# Minibinder mutants against a GON domain-containing protein

The target was a GON domain-containing protein.

Target sequence: MGDKDLVGRCGLYCGACGIYRAHKDDGEYLGRVASFLKCPPEKVRCEGCQVLTPECWGNECEIVKCLNEKGHQFCYECSAYDKHTCQRFEKFSGEYLKEDKVDLRANLSRIKAGEVDAWLKESAENFRCIHCGKPLPTSSFRKKCYHCGQELPS

Starting binder sequence: SPHHKIESVEDLLEMLEEFKEHLPDLLLDFEHKDGKIILYFRIDDDGEERILRMEFDDDIEFEDFLDLFEEELGPYLSHHEKFFLLNFFDQYLN

Folding the sequences together gives this model.
């Protein structure tokens, strides 16, 4: 199942990650992301945080670095997760919940429970333009779909 | 519309107020005085929390602001903060 590469180690659906979308969609969006990150477009590469190569920008992610150091695949494997004492994850997940309506803890609970296939299918349907159907990154701030140019509901 | 192109100091200040509302742990406050805008950021510098002060002229072009922002603050932004701000600033670009 190739889509299992899109199971974010932090609970994010990688198909809606800004780096992944920039890499897959190429074009103007890749240019914007690369310009903002001040790196060459070829460095903006990602096939999912389960399969990061050394050259992928995703290796700069503080959560990925932490998980690699601790030998964990997912944040729920860390003792600080259930205690809600990992300040980085609490800030990270709180911001996603508040701003993007994405509940990373709920996602990780479904992943841990083995509901990965259903979760991936739902995620792929949820993160797309309602007009053209093409995938979009998470964002409550987008005015327009960068694929078709049509205004998105806020 | 709250997300129009930044064409005036008032547009920039409105954007900064919204920035502070969304990321209050990062952008602590800002001031506009004597033709300058001053931002106060909370950053993690090698495990130590400190305040980074960023100052620029109030007639700065928005794209110049974005360049300054990435040069000065970018090294301290988390993965999430970078994407949040990319998407946030994109609202004011076309």
């Amino acid at each position: 199942m190739g889509d299992k590469d899109l199971v974010g180690r932090c609970g994010l659906y990688c198909g809606a990650c800004g780096i992944y979308r920039a890499h897959k969609d190429d074009g103007e969006y890749l240019g914007r992301v690369a310009s903002f990150l001040k790196c060459p477009p070829e460095k903006v590469r990602c096939e999912g945080c389960q399969v990061l190569t050394p050259e992928c920008w995703g290796n700069e992610c503080e959560i990925v670095k932490c998980l690699n150091e601790k030998g964990h695949q997912f944040c729920y494997e860390c003792s600080a997760y259930d205690k809600h004492t990992c300040q980085r994850f609490e800030k990270f997940s709180g911001e996603y919940l508040k701003e993007d309506k994405v509940d990373l803890r709920a996602n990780l609970s479904r992943i841990k429970a083995g509901e990965v296939d259903a979760w991936l299918k739902e995620s792929a349907e949820n993160f797309r333009c309602i007009h053209c159907g093409k995938p979009l990154p998470t964002s409550s701030f987008r005015k327009k779909c960068y694929h078709c140019g049509q205004e998105l509901p806020s | 519309s709250p997300h129009h192109k930044i064409e005036s100091v008032e547009d920039l200040l409105e954007m900064l107020e919204e920035f502070k509302e969304h990321l209050p742990d990062l952008l602590l406050d800002f001031e506009h005085k004597d033709g300058k805008i001053i931002l106060y950021f909370r950053i993690d510098d090698d495990g130590e929390e400190r305040i980074l002060r960023m100052e620029f002229d109030d007639d700065i072009e928005f794209e110049d602001f974005l360049d300054l922002f990435e040069e000065e603050l970018g090294p301290y932004l988390s993965h999430h903060e970078k994407f949040f701000l990319l998407n946030f600033f994109d609202q004011y670009l076309n």

All structures and binding changes described here were predicted computationally, not observed in experiments.

1. Leu86→Phe brought a predicted gain in complex formation. Leu86, in the binder's third helix, had rested against target Val33 and Phe36. The ring kept both and also reached target Tyr29 and Arg32, probably covering this largely nonpolar surface more fully. Binder His79 added a backbone hydrogen bond to target Glu62, and the mutant became the incumbent, the design on which the next mutation was made.

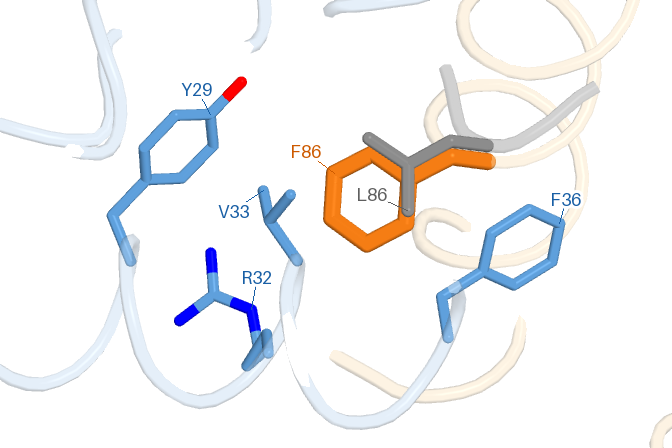
Leu86→Phe beside target Tyr29, Arg32, Val33 and Phe36, with the old side chain gray, the new one orange and target residues blue. Here and below, any dashes link polar atoms that lie close in one sampled model; the text goes by what most predictions agree on, which may be fewer bonds.

2. Glu21→Gln had no appreciable effect on predicted binding. This position in the binder's first helix only grazed target Lys98, whether as an acid or an amide, so the charge apparently contributed little. Glu21 stayed.

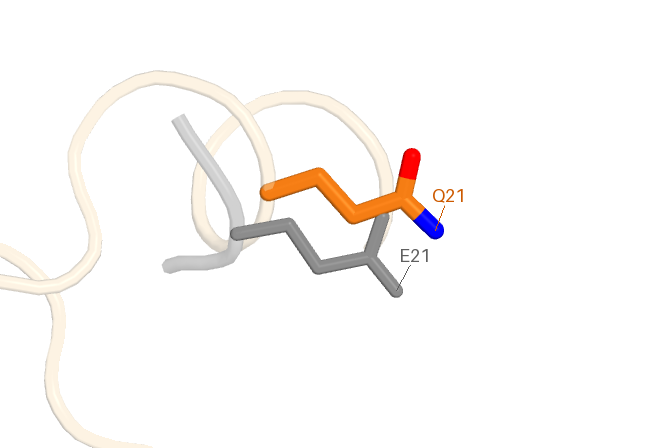
Glu21→Gln, with no target residue near enough to be drawn.

3. Lys82→Arg left an about equally good binder in the model. Lys82, in the third helix, lay against target Trp57, and arginine touched target Leu37 as well. Both side chains are long and positively charged, which may have made them interchangeable here. The incumbent kept lysine.

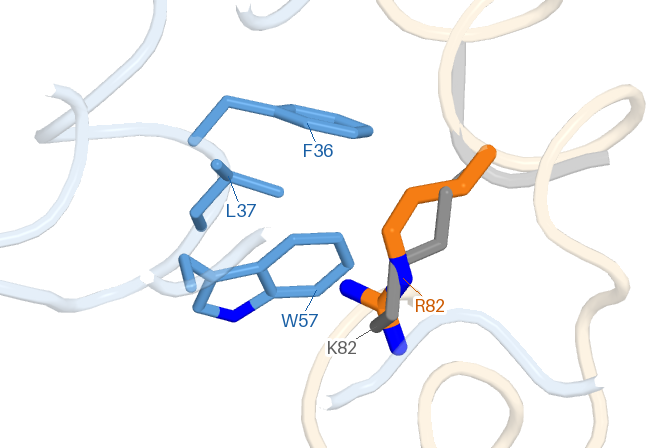
Lys82→Arg with target Phe36, Leu37 and Trp57.

4. Asp90→Glu made no real difference to predicted complex formation. Asp90, late in the third helix, formed a salt bridge with target Arg32, and the longer glutamate bridged to target Arg142 too. Binder Phe83 meanwhile lost its packing on target Leu37 and Trp57, possibly cancelling any benefit. The mutation was not kept.

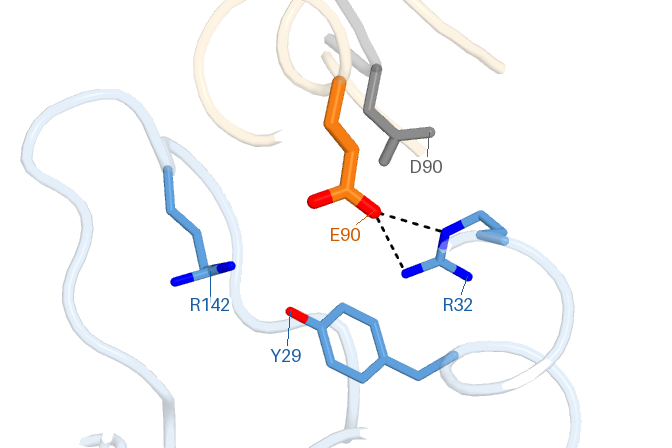
Asp90→Glu with target Tyr29, Arg32 and Arg142.

5. Phe84→Trp had essentially no effect on computed binding. Either ring at this third-helix position lay against target Glu99 and Phe141, so the larger indole found no new partner. Phe84 was retained.

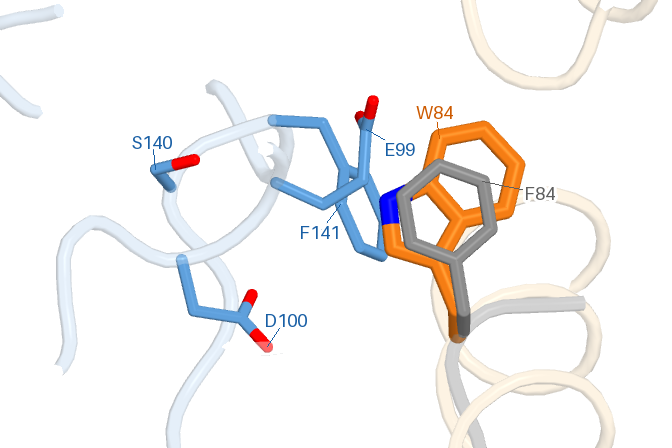
Phe84→Trp near target Glu99, Asp100, Ser140 and Phe141.

6. Phe89→Leu left the binder's predicted strength about the same. Leucine preserved the contact from the third helix to target Phe36, suggesting that an aromatic ring was not required. Elsewhere, binder Phe84 gained packing on target Glu95, while hydrogen bonds to target Glu62 and Asp100 were lost. The incumbent stood.

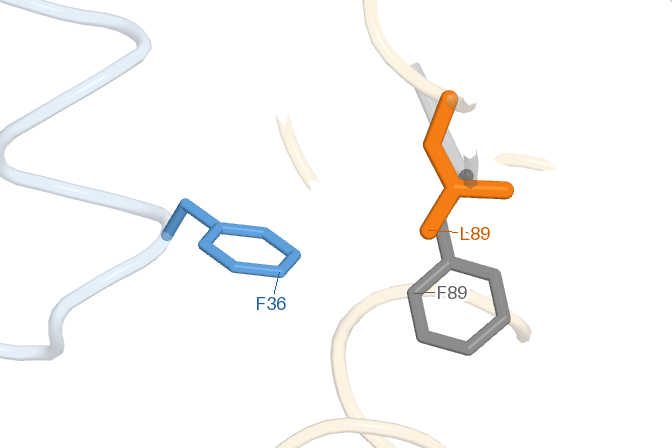
Phe89→Leu beside target Phe36.

7. Asn87→Leu produced neither gain nor loss in modelled complex formation. Asn87, in the third helix, sat against target Ser139, whereas leucine met target Pro137 and Phe141. Exchanging a polar contact for nonpolar ones along this stretch of the target seemed an even trade, and Asn87 stayed.

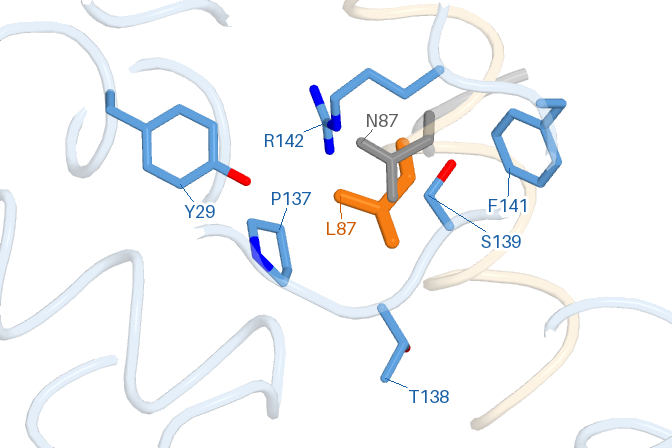
Asn87→Leu with target residues including Pro137, Ser139, Phe141 and Arg142.

8. Phe83→Met improved predicted binding. Phe83, in the third helix, had contacted target Gly18, Ile19, Leu37 and Trp57. Methionine exchanged Trp57 for target Val33 and kept the others. Its flexible chain may have fitted this hydrophobic site better than a rigid ring and let its neighbours settle: binder His80 moved from target Glu95 and Asp100 to Cys61, and binder Phe84 gained target Glu95 and Tyr96. This mutant became the incumbent.

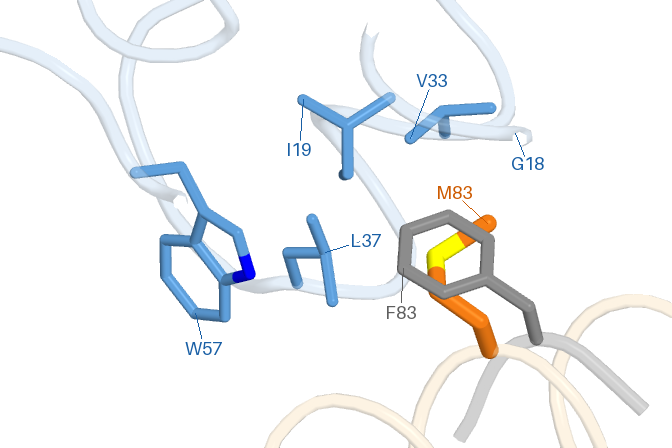
Phe83→Met among target Gly18, Ile19, Val33, Leu37 and Trp57.

9. Glu70→Met made for a stronger binder in the prediction. Glu70, in the second helix, had leaned on target Lys38 without forming a salt bridge. Methionine held that contact and added target Phe36, whose ring probably suited a nonpolar neighbour better than a carboxylate. Binder His79 also regained its backbone hydrogen bond to target Glu62. Met70 was carried forward.

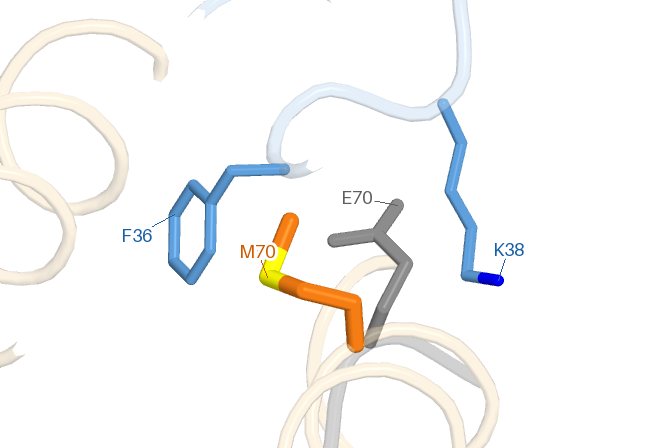
Glu70→Met with target Phe36 and Lys38.

10. Met70→Asp with His79→Phe caused a predicted loss in complex formation. The short aspartate still met target Lys38 but no longer Phe36. At the start of the third helix, Phe79 kept histidine's contacts with target Trp57, Cys61 and Glu62 and added Glu60, while binder Lys82 and Met83 both came away from target Leu37. Lost nonpolar packing was a plausible cause, although neither mutation was tested alone. Both were dropped.

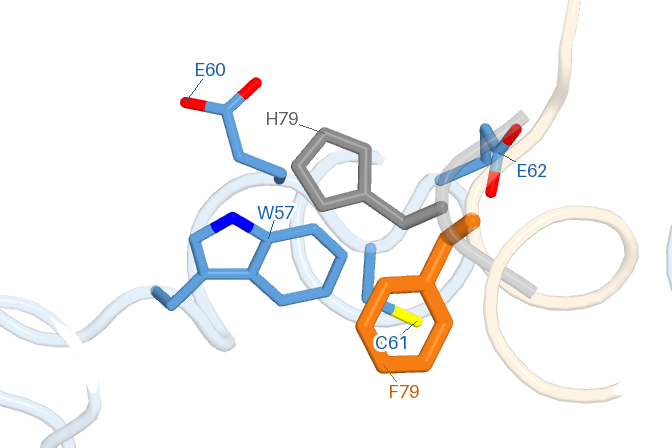
His79→Phe with target Trp57, Glu60, Cys61 and Glu62.

11. His79→Pro with His80→Phe had little net effect on computed binding. Proline stayed against target Trp57 and Cys61 and reached Glu60, but the backbone hydrogen bond to target Glu62 disappeared, consistent with proline's lack of an amide hydrogen. Position 80 kept target Phe92 and traded Cys61 for Glu95 and Tyr96. These changes may have offset each other, and both histidines remained.

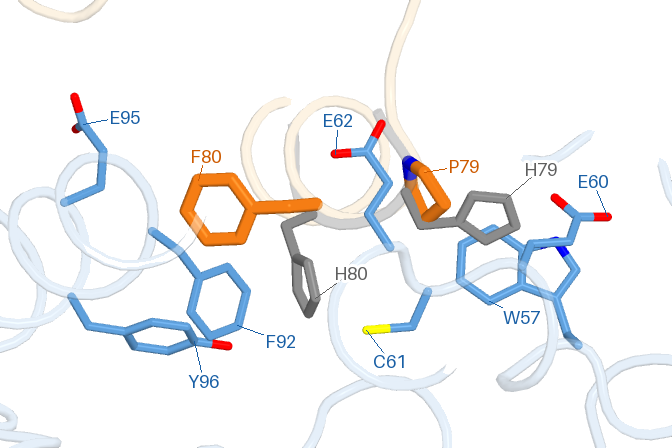
His79→Pro and His80→Phe with target Trp57, Glu60, Cys61, Glu62, Phe92, Glu95 and Tyr96.

12. Asp67→Glu with Met70→Glu left a weaker binder in the model. Asp67, in the second helix, had formed a salt bridge with target Lys38, but glutamate made no lasting target contact despite carrying the same charge. Glu70 gave up target Phe36, undoing mutant 9. That reversal probably explained some of the decline, and the missing salt bridge may have added to it. The incumbent was unchanged.

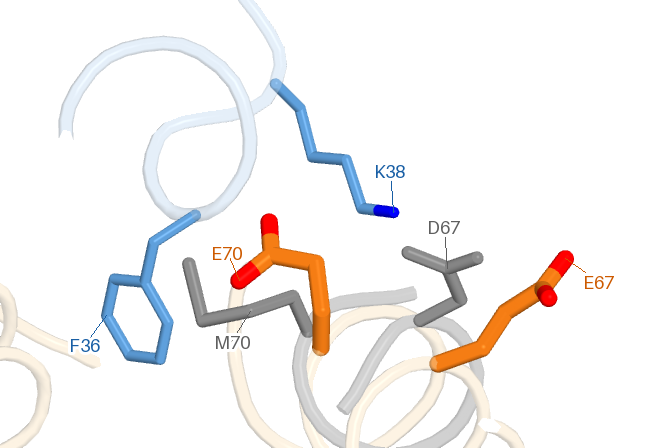
Asp67→Glu and Met70→Glu with target Phe36 and Lys38.

13. Met70→Asp with His79→Met led to a loss in computed complex formation. Position 70 again parted from target Phe36. Met79 lay against target Trp57 and Cys61 but lacked the backbone hydrogen bond to Glu62. The two effects could not be separated, though every mutant that replaced Met70 with an acid had fared worse. Neither mutation was kept.

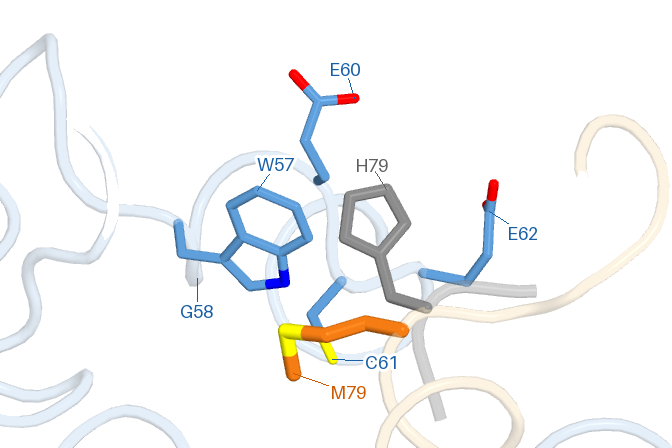
His79→Met with target Trp57, Gly58, Glu60, Cys61 and Glu62.

14. Asp90→Glu with Asn94→His weakened predicted binding. Glu90 preserved the salt bridge with target Arg32. Asn94, at the binder's C-terminus, had brushed target Arg32 and Lys144, and histidine brushed only Arg32. Farther away, the hydrogen bond from binder His79 to target Glu62 was lost, and one from binder Asn87 to target Arg142 appeared. Asp90→Glu alone had been neutral in an earlier incumbent, which cast suspicion on His94 or the combination, but the contacts gave no clear explanation. Both were discarded.

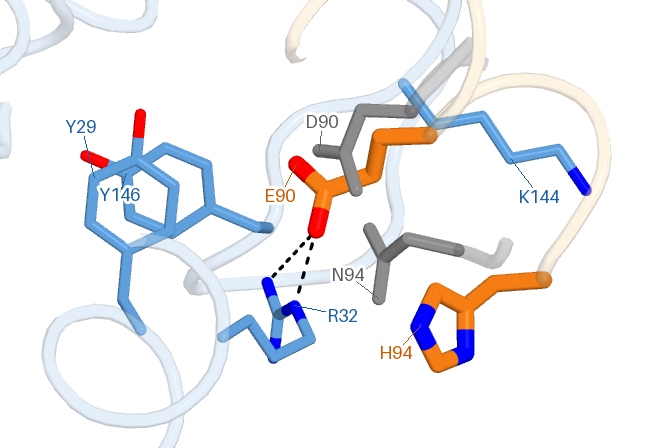
Asp90→Glu and Asn94→His with target Tyr29, Arg32, Lys144 and Tyr146.

15. Lys82→Leu left the binder weaker by prediction. In this incumbent, Lys82 spanned target Leu37 and Trp57, whereas leucine reached only Trp57. Binder His80 also shifted from target Cys61 to Glu95, Tyr96 and Glu99. Since arginine had been tolerated, the position seemed to need length, positive charge or both, more than hydrophobicity. Lys82 stayed.

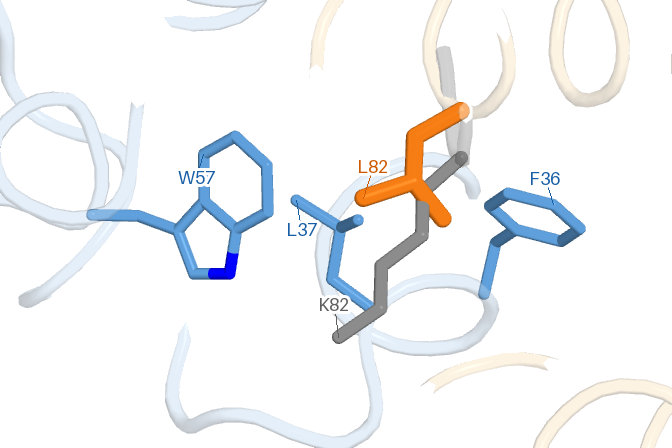
Lys82→Leu with target Phe36, Leu37 and Trp57.

16. Leu23→Phe with Glu71→Asp gave a gain in predicted complex formation. Leu23, in a binder loop, had no persistent target contact, and phenylalanine only skimmed target Phe141. In the second helix, Glu71 had hardly met target Lys38, but the shorter aspartate formed a salt bridge with it. Binder Asn94 also gained a hydrogen bond to the backbone of target Lys144. The new polar contacts may have helped, but neither mutation could be credited alone. The double mutant became the incumbent.

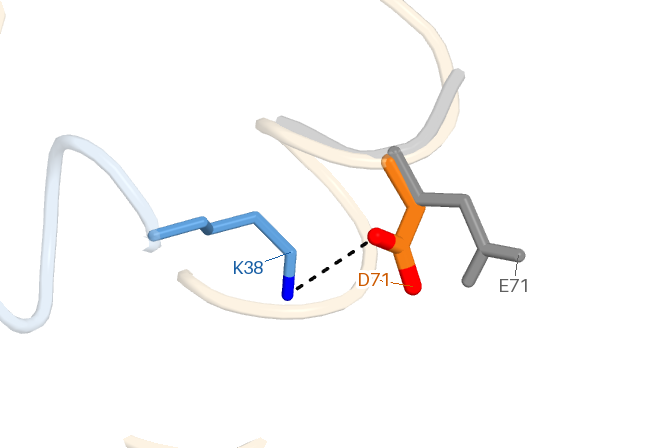
Glu71→Asp beside target Lys38.

17. His80→Trp had no clear effect on modelled binding. The indole kept target Phe92 and exchanged Cys61 for target Lys91 and Glu95. Neighbouring binder His79 gained target Glu60 but lost its packing on target Ile19 and its hydrogen bond to Trp57. The larger ring appeared merely to redistribute contacts, and His80 was retained.

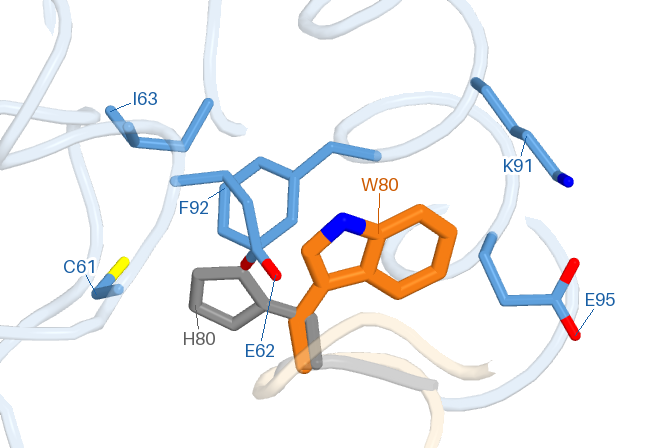
His80→Trp with target Cys61, Glu62, Ile63, Lys91, Phe92 and Glu95.

The best design overall was mutant 16, which carried Leu23→Phe, Glu70→Met, Glu71→Asp, Phe83→Met and Leu86→Phe. It was predicted to bind far better than the starting design, and its interface was modelled with confidence.

Final binder sequence: SPHHKIESVEDLLEMLEEFKEHFPDLLLDFEHKDGKIILYFRIDDDGEERILRMEFDDDIEFEDFLDLFMDELGPYLSHHEKMFLFNFFDQYLN

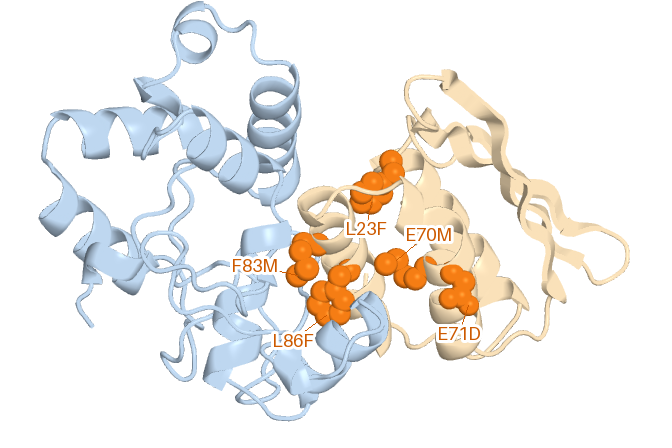
The whole final complex, with the target pale blue, the binder pale orange and side chains that differ from the start as orange spheres.

The predictions favored a binder whose third helix carried most of the interface, with nonpolar side chains matched to each site. Flexible methionine was preferred at 83, against target Gly18, Ile19 and Leu37, and a broad phenylalanine at 86, across target Tyr29, Arg32, Val33 and Phe36. From the second helix, they favored methionine at 70 on target Phe36, and the best design had aspartates at 67 and 71 paired with target Lys38.

Around this core, the favored design kept a long, positive side chain at 82, His79 on target Trp57, His80 on target Phe92, and aromatic rings at 84 and 88 against target Tyr96 and Phe141, respectively. Binder Glu81 and Asp90 paired with target Lys91 and Arg32, while binder His22 and Asn94 hydrogen-bonded to target Glu99 and the Lys144 backbone.

The predictions argued against an acid at binder position 70, leucine at 82, and Glu90 combined with His94. They offered no reward for tryptophan at 80 or 84 or for leucine at 87, so added bulk or hydrophobicity alone was not enough for this target.